The target is a NAC domain-containing protein from Camelineae, and the sequence shown may be only one domain of it. NAC domains are best known as the DNA-binding part of a family of plant transcription factors.

Target sequence: MSMVEEFYDEEEELVGFRFNPSEEELILDYLLPKLGFYQPKTIYLLEDKDEIYAKVPWRLKHTENGIFEPNEWFYFVKKTNRKVKGWKATGGLKDVLSKKNGKVIGKKRNRSFYVEGERSGWTMTEYSSIGNQNQLLCHLKGP

The binder is an antibody Fv, a VH paired with a VL, with residues numbered sequentially along each chain.

Starting design, VH then VL: VH: EVQLQESGTELVKPGASVKISCKASGYTSDVNVMHWVKQRPEQGLEWIGYILPYVDTTKYNEKFKVKATLTADQSSSTAYMQLNSLTSEDSAVYFCKRVEISDSGVEYWGQGTTLTVSS VL: DIELTQSPSSLSASLGGKVTITCKASQDVYKYVGWYQHKPGKGPRLLIHYTSTLAPGIPSRFRGSGSGRDYSFSISNLEGGDIATYYCLQTGYQPTFGGGTKLEIK

The site on the target is built around a helix carrying Leu28, Leu32, Lys34 and Leu35, and the loop that follows it, with Phe37, Tyr38 and Gln39. Ile43, Leu45 and Asp48 lie on one side. Lys103, Val104 and Ile105, together with the loop from Ile130 to Gln133, complete it. Much of this surface is greasy or aromatic, with lysines around it. In the starting design, VH covered Phe37 and Tyr38, while VL tyrosines sat against Ile43 and Leu45. VH Asp30 and Asp56 formed salt bridges with target Lys103 and Lys100.

Every structure and every ranking here came from a structure prediction model; nothing was measured in an assay.

The first mutant combined VH Y50T with VL G92N, and its predicted affinity was lower than the starting design's. VH Tyr50, in CDR-H2, had rested on target Tyr38 and Gln39; Thr50 kept only a slight contact with Tyr38. VL Asn92, in CDR-L3, stayed at the margin near Pro40 and Ile43. The modelled pose also moved, and VL His49 and Tyr50 lost their contacts with Leu35 and Lys34. Losing the aromatic ring at VH 50 probably hurt, though the pair cannot be separated. The starting design was kept.

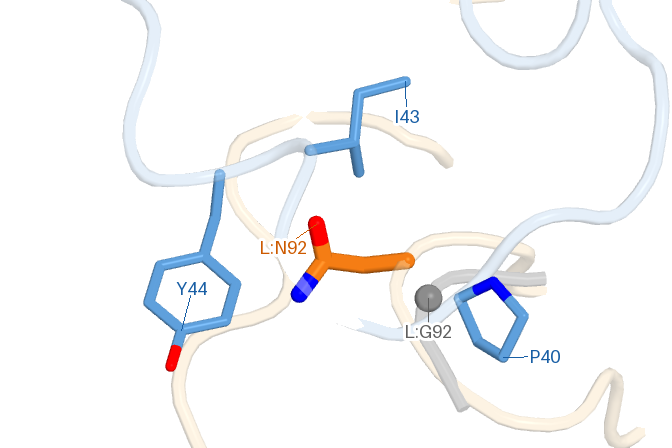
VL G92N, with the old side chain in gray, the new one in orange and target residues Pro40, Ile43 and Tyr44 in blue. Each close-up shows one of several predicted models, with close polar atoms joined by dashes; the discussion ignores those that don't recur across predictions.

The next mutant carried VL Q94E alone, and predicted affinity was essentially unchanged. This CDR-L3 residue had no lasting contact with the target as Gln or as Glu, so adding a negative charge there probably had little to act on. VL Tyr30 lost its contact with target Leu45, without a visible penalty. The edit was not carried forward.

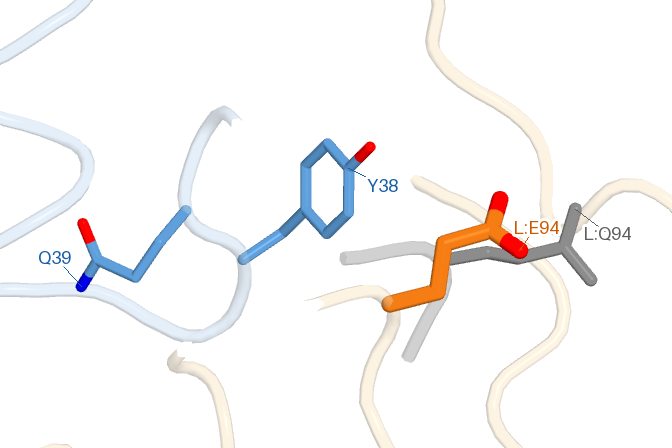
VL Q94E, shown with target residues Tyr38 and Gln39.

VH D30T/V99I followed, and this mutant outperformed the starting design in silico, becoming the best design so far. The CDR-H1 edit removed the salt bridge between VH Asp30 and target Lys103, and Thr30 made no lasting contact in its place. In CDR-H3, Ile99 stayed against target Phe37, as Val99 had. The slightly larger greasy side chain may suit that aromatic neighbor, but the contacts do not show why losing a salt bridge was tolerated.

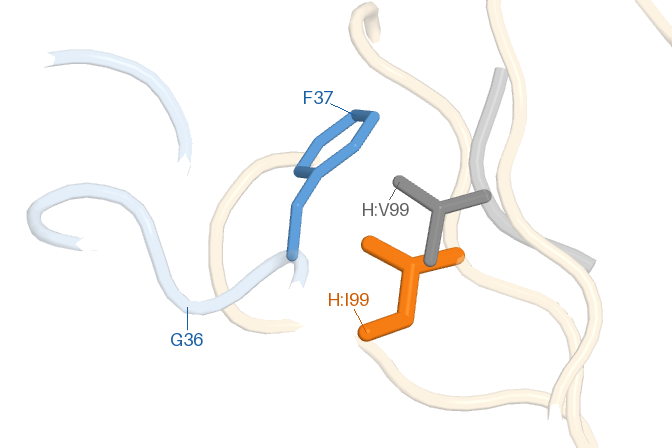
VH V99I, shown with target residues Gly36 and Phe37.

Building on that design, the next mutant paired VH S104D with VL P95M. Predicted affinity increased again, and both edits were carried forward. VH Ser104, in CDR-H3, had only brushed target Gln133; Asp104 hydrogen-bonded to Asn132, while its backbone bonded to that of Gly131. In CDR-L3, VL Pro95 had touched Gln39, whereas Met95 lay against Tyr38. A polar side chain facing a polar loop, and a flexible greasy one facing an aromatic ring, are both plausible sources of the gain, but they were never tested apart.

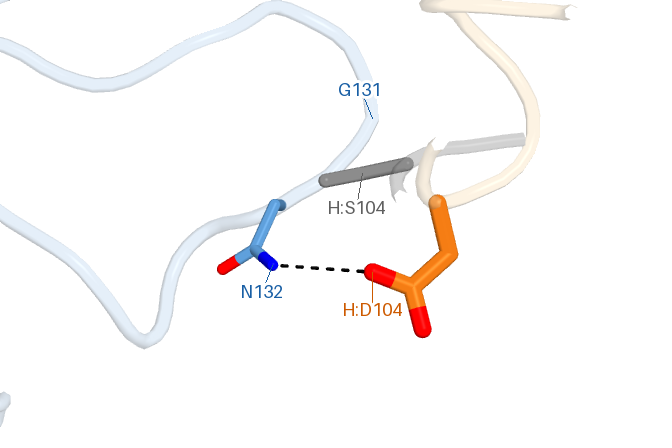
VH S104D, with the old binder laid onto the new pose and target residues Gly131 and Asn132 drawn.

VH V33Y was then tried alone, and it underperformed the best design so far in silico. Val33, in CDR-H1, had lightly touched target Phe37 and Tyr38; Tyr33 pressed on Leu32 instead, and the pose moved. Neighboring VH His35 lost both its hydrogen bond to the backbone of Phe37 and its contact with Tyr38, and VH Leu52 also left Tyr38. The likeliest reading is that tyrosine was too bulky for this central spot. Val33 stayed.

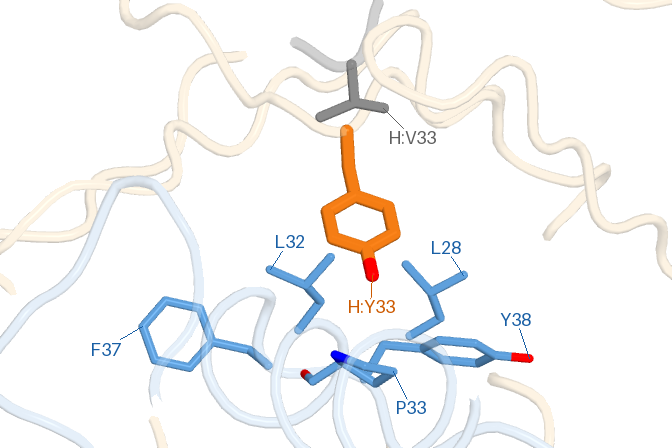
VH V33Y, shown with target residues Leu28, Leu32, Pro33, Phe37 and Tyr38.

The mutant with VH S102Y and VL G92Q ranked far lower than the best design so far. On paper it gained contacts: VH Tyr102, in CDR-H3, hydrogen-bonded to the backbone of target Val104 and lay against Ile130, and VL Gln92 reached Leu45. Meanwhile VL Tyr30 and Tyr32 both lost Ile43. Giving up that greasy contact may have cost more than the new ones returned, but neither edit can be blamed alone. Both were dropped.

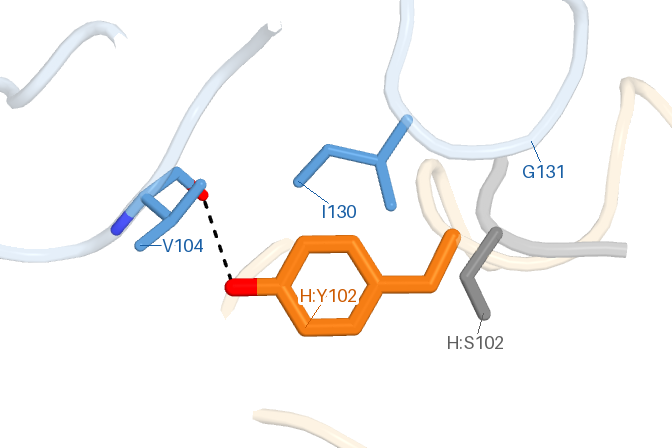
VH S102Y, shown with target residues Val104, Ile130 and Gly131.

VH L52P came next, together with VL Y32G, and predicted affinity decreased. VH Pro52, in CDR-H2, still touched target Tyr38, as Leu52 had. VL Tyr32, in CDR-L1, had covered Lys34 and Ile43, and Gly32 touched nothing lastingly. The pose moved, and VH His35 again lost its contacts with Phe37 and Tyr38. Glycine has no side chain to replace the tyrosine's contacts, which may explain part of the loss. The best design so far did not change.

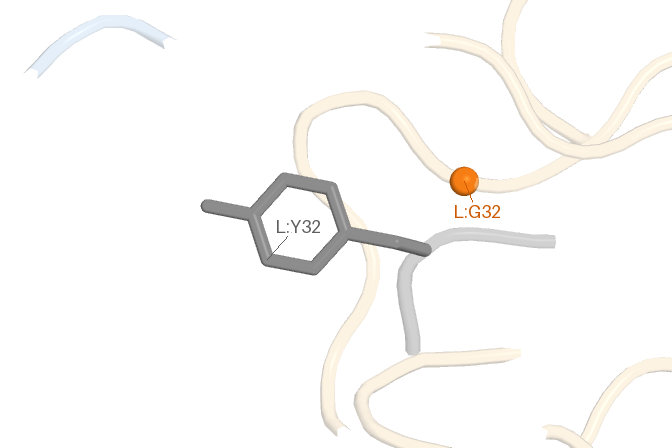
VL Y32G, with the old binder laid onto the new pose; no target residue is close enough to be drawn.

VH D103Y, a single edit in CDR-H3, left predicted affinity about where it was. Neither Asp103 nor Tyr103 held a lasting contact with the target, so even this large change in size and charge probably met little of the surface. VL Tyr50 picked up a contact with target Asp48, with no clear benefit. The edit was not kept.

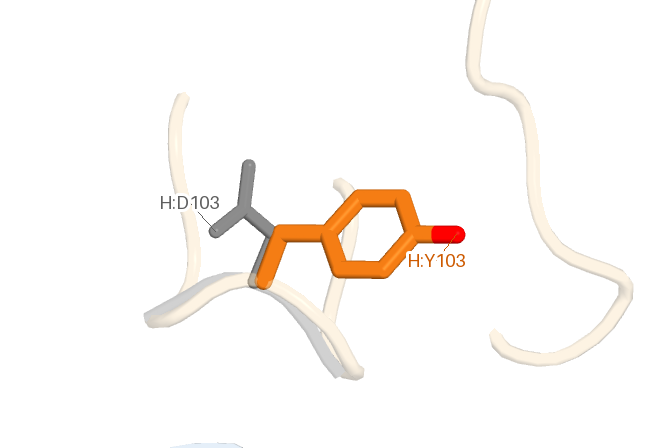
VH D103Y; no target residue is close enough to be drawn.

With VH V31I/Y50A, the prediction was again a loss. In CDR-H1, Val31 had rested on target Ile130, while the slightly larger Ile31 only grazed Val104 and Ile130. In CDR-H2, Tyr50 had covered Tyr38, and Ala50 touched nothing lastingly, although VH Lys59 moved onto Tyr38. As with threonine earlier, the missing aromatic ring at position 50 is a reasonable suspect, but the two edits came together. Neither was kept.

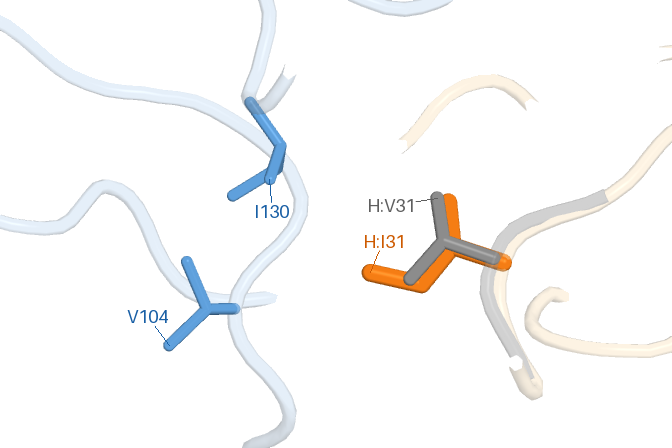
VH V31I, shown with target residues Val104 and Ile130.

VH V55S/I99T gave a large predicted loss. Val55, in CDR-H2, had made light contact with several target residues, including Leu28 and Ile105, and Ser55 kept none of them. Thr99 remained against Phe37, but with a smaller, more polar side chain than Ile99. Both edits swapped greasy surface for polarity, which probably suits this region poorly; how the damage divides between them is unknown. The best design so far stood.

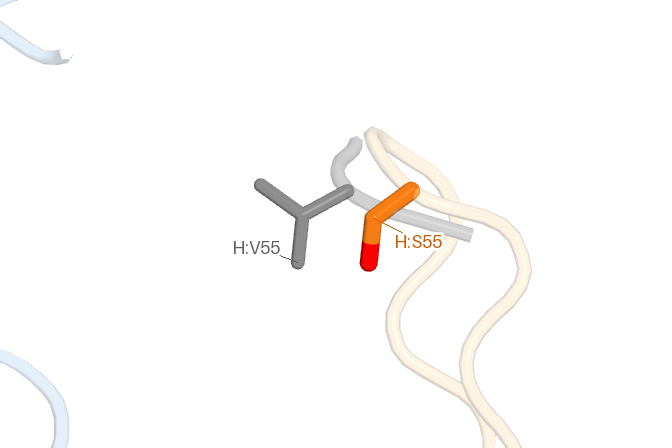
VH V55S, with the old binder laid onto the new pose; no target residue is close enough to be drawn.

VH L52F was tested by itself and ranked higher than the best design so far, whose place it took. Leu52 had touched only target Tyr38; Phe52 covered both Tyr38 and Leu32. A larger, aromatic side chain plausibly fills this greasy patch better. The gain came despite some losses nearby, including the hydrogen bond between VH Asp104 and Asn132.

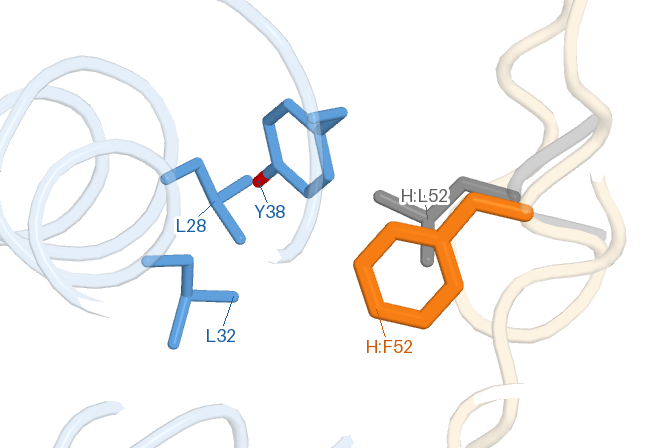
VH L52F, shown with target residues Leu28, Leu32 and Tyr38.

The mutant with VL Y30H/T53W performed about the same in silico as the best design so far. In CDR-L1, Tyr30 had rested on target Ile43 and Leu45, while His30 moved to Tyr44. In CDR-L2, Thr53 had no lasting contact, while Trp53 lay against Lys78 and Gln135. The new tryptophan contact may have offset what the tyrosine gave up, but the pair cannot show this. Neither edit was adopted.

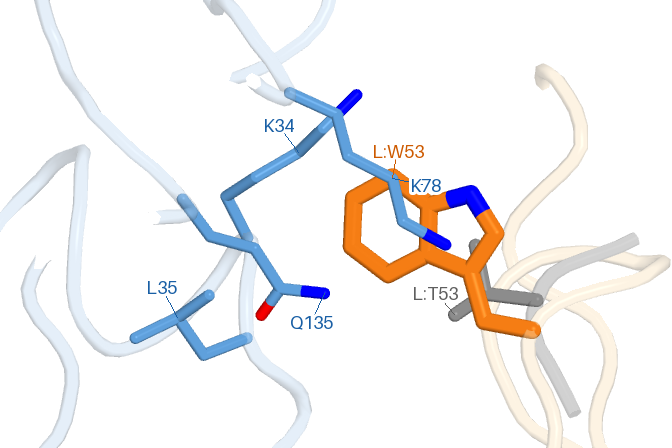
VL T53W, shown with target residues Lys34, Leu35, Lys78 and Gln135.

VH Y50Q was then combined with VL G92D, and predicted affinity fell sharply. VH Gln50 kept contact with target Tyr38 and added Gln39, including a hydrogen bond to its backbone. VL Asp92 stayed at the margin near Pro40 and Ile43, as Gly92 had. VH His35, however, lost its contacts with Phe37 and Tyr38. The contacts at the edited positions do not explain so large a drop, though Gln50, like Thr and Ala before it, lacks an aromatic ring. Tyr50 and Gly92 stayed.

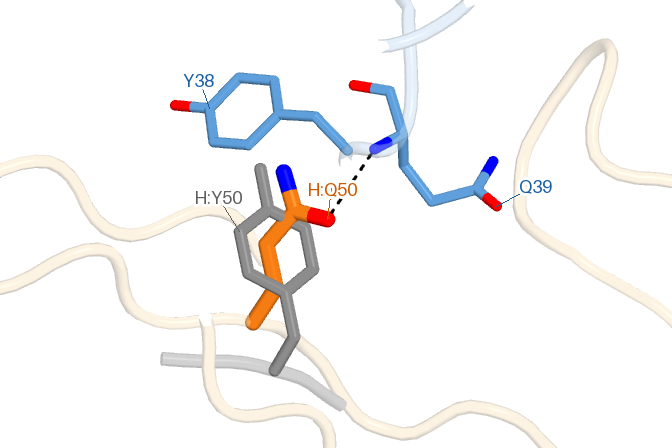
VH Y50Q, shown with target residues Tyr38 and Gln39.

VL T53N, on its own, made no real difference to predicted affinity. Thr53 had no lasting contact, and Asn53 merely grazed target Lys78. One small polar side chain replaced another at the edge of the interface, so little change is unsurprising. Thr53 was retained.

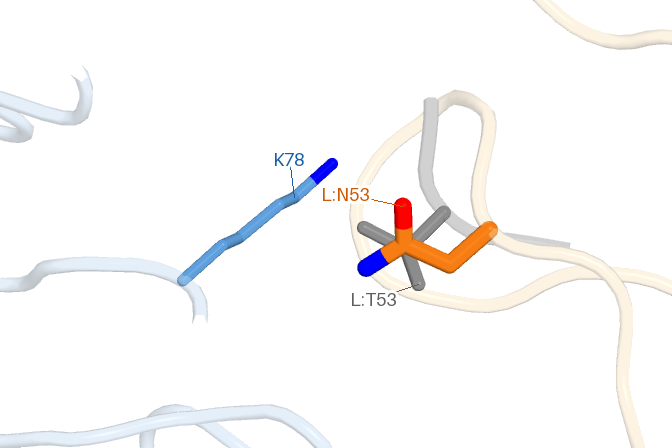
VL T53N, shown with target residue Lys78.

VH I101N with VL Y93I underperformed the best design so far in silico. In CDR-H3, Ile101 had lain against target Phe37, with a backbone hydrogen bond to Gln133. Asn101 lost both and hydrogen-bonded to the backbone of Ile130 instead. VL Ile93, in CDR-L3, still touched Ile43, as Tyr93 had. Trading a greasy side chain for a polar one beside Phe37 probably contributed, but the Y93I edit leaves some doubt. Both were dropped.

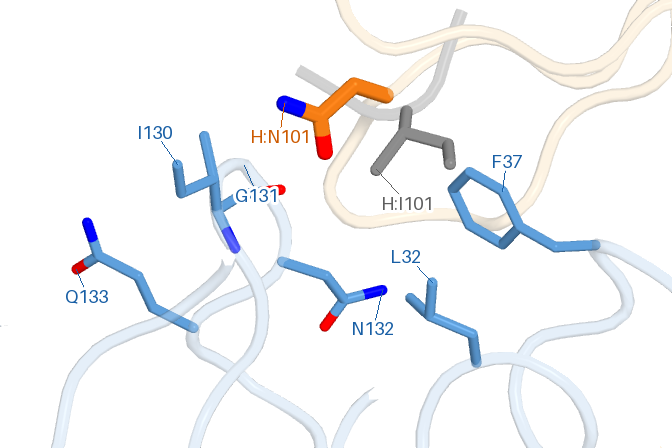
VH I101N, shown with target residues Leu32, Phe37, Ile130, Gly131, Asn132 and Gln133.

The best design overall was therefore the L52F mutant, which carried VH D30T/L52F/V99I/S104D and VL P95M. Its predicted affinity was far higher than that of the starting design.

Final design, VH then VL: VH: EVQLQESGTELVKPGASVKISCKASGYTSTVNVMHWVKQRPEQGLEWIGYIFPYVDTTKYNEKFKVKATLTADQSSSTAYMQLNSLTSEDSAVYFCKRIEISDDGVEYWGQGTTLTVSS VL: DIELTQSPSSLSASLGGKVTITCKASQDVYKYVGWYQHKPGKGPRLLIHYTSTLAPGIPSRFRGSGSGRDYSFSISNLEGGDIATYYCLQTGYQMTFGGGTKLEIK

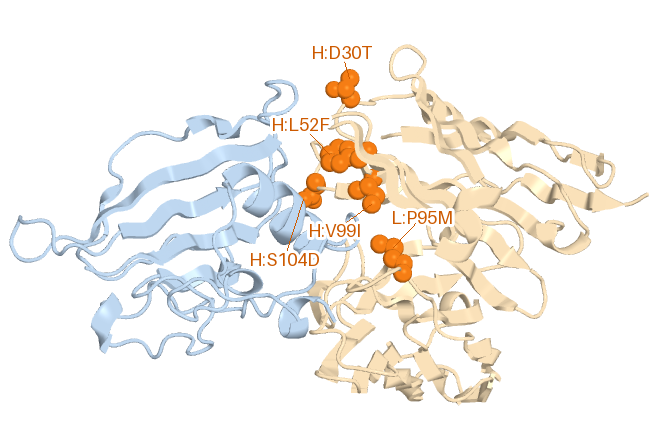
The whole final complex, with the target in pale blue, the binder in pale orange and the side chains that differ from the start as orange spheres.

The predictions favor a binder that covers this target's greasy, aromatic center with well-fitted greasy and aromatic side chains. The clearest lesson is at VH 52, where phenylalanine alone brought a gain by reaching Leu32 as well as Tyr38. VH 33 favors compact valine, since tyrosine alone brought a loss. VH 50 appears to want tyrosine against Tyr38: threonine, alanine and glutamine all came with losses, though always beside another edit. Isoleucine looks suitable at VH 99 and 101, both facing Phe37, and valine at VH 55; polar replacements there accompanied losses, again in pairs. Aspartate at VH 104, near Asn132, and methionine at VL 95, near Tyr38, are favored as a pair.

On the VL side, Tyr32 is worth keeping against Ile43, though its loss was tested only alongside another edit. Gly92 is also best left alone, because every mutant that replaced it, with Asn, Gln or Asp, ranked lower, each time with a second edit present. VL 53, VL 94 and VH 103 tolerated change but offered no gain. Two cautions follow: avoid putting polar side chains against the greasy center, and do not count new contacts as proof of improvement, since some mutants gained hydrogen bonds and still fell in the predictions.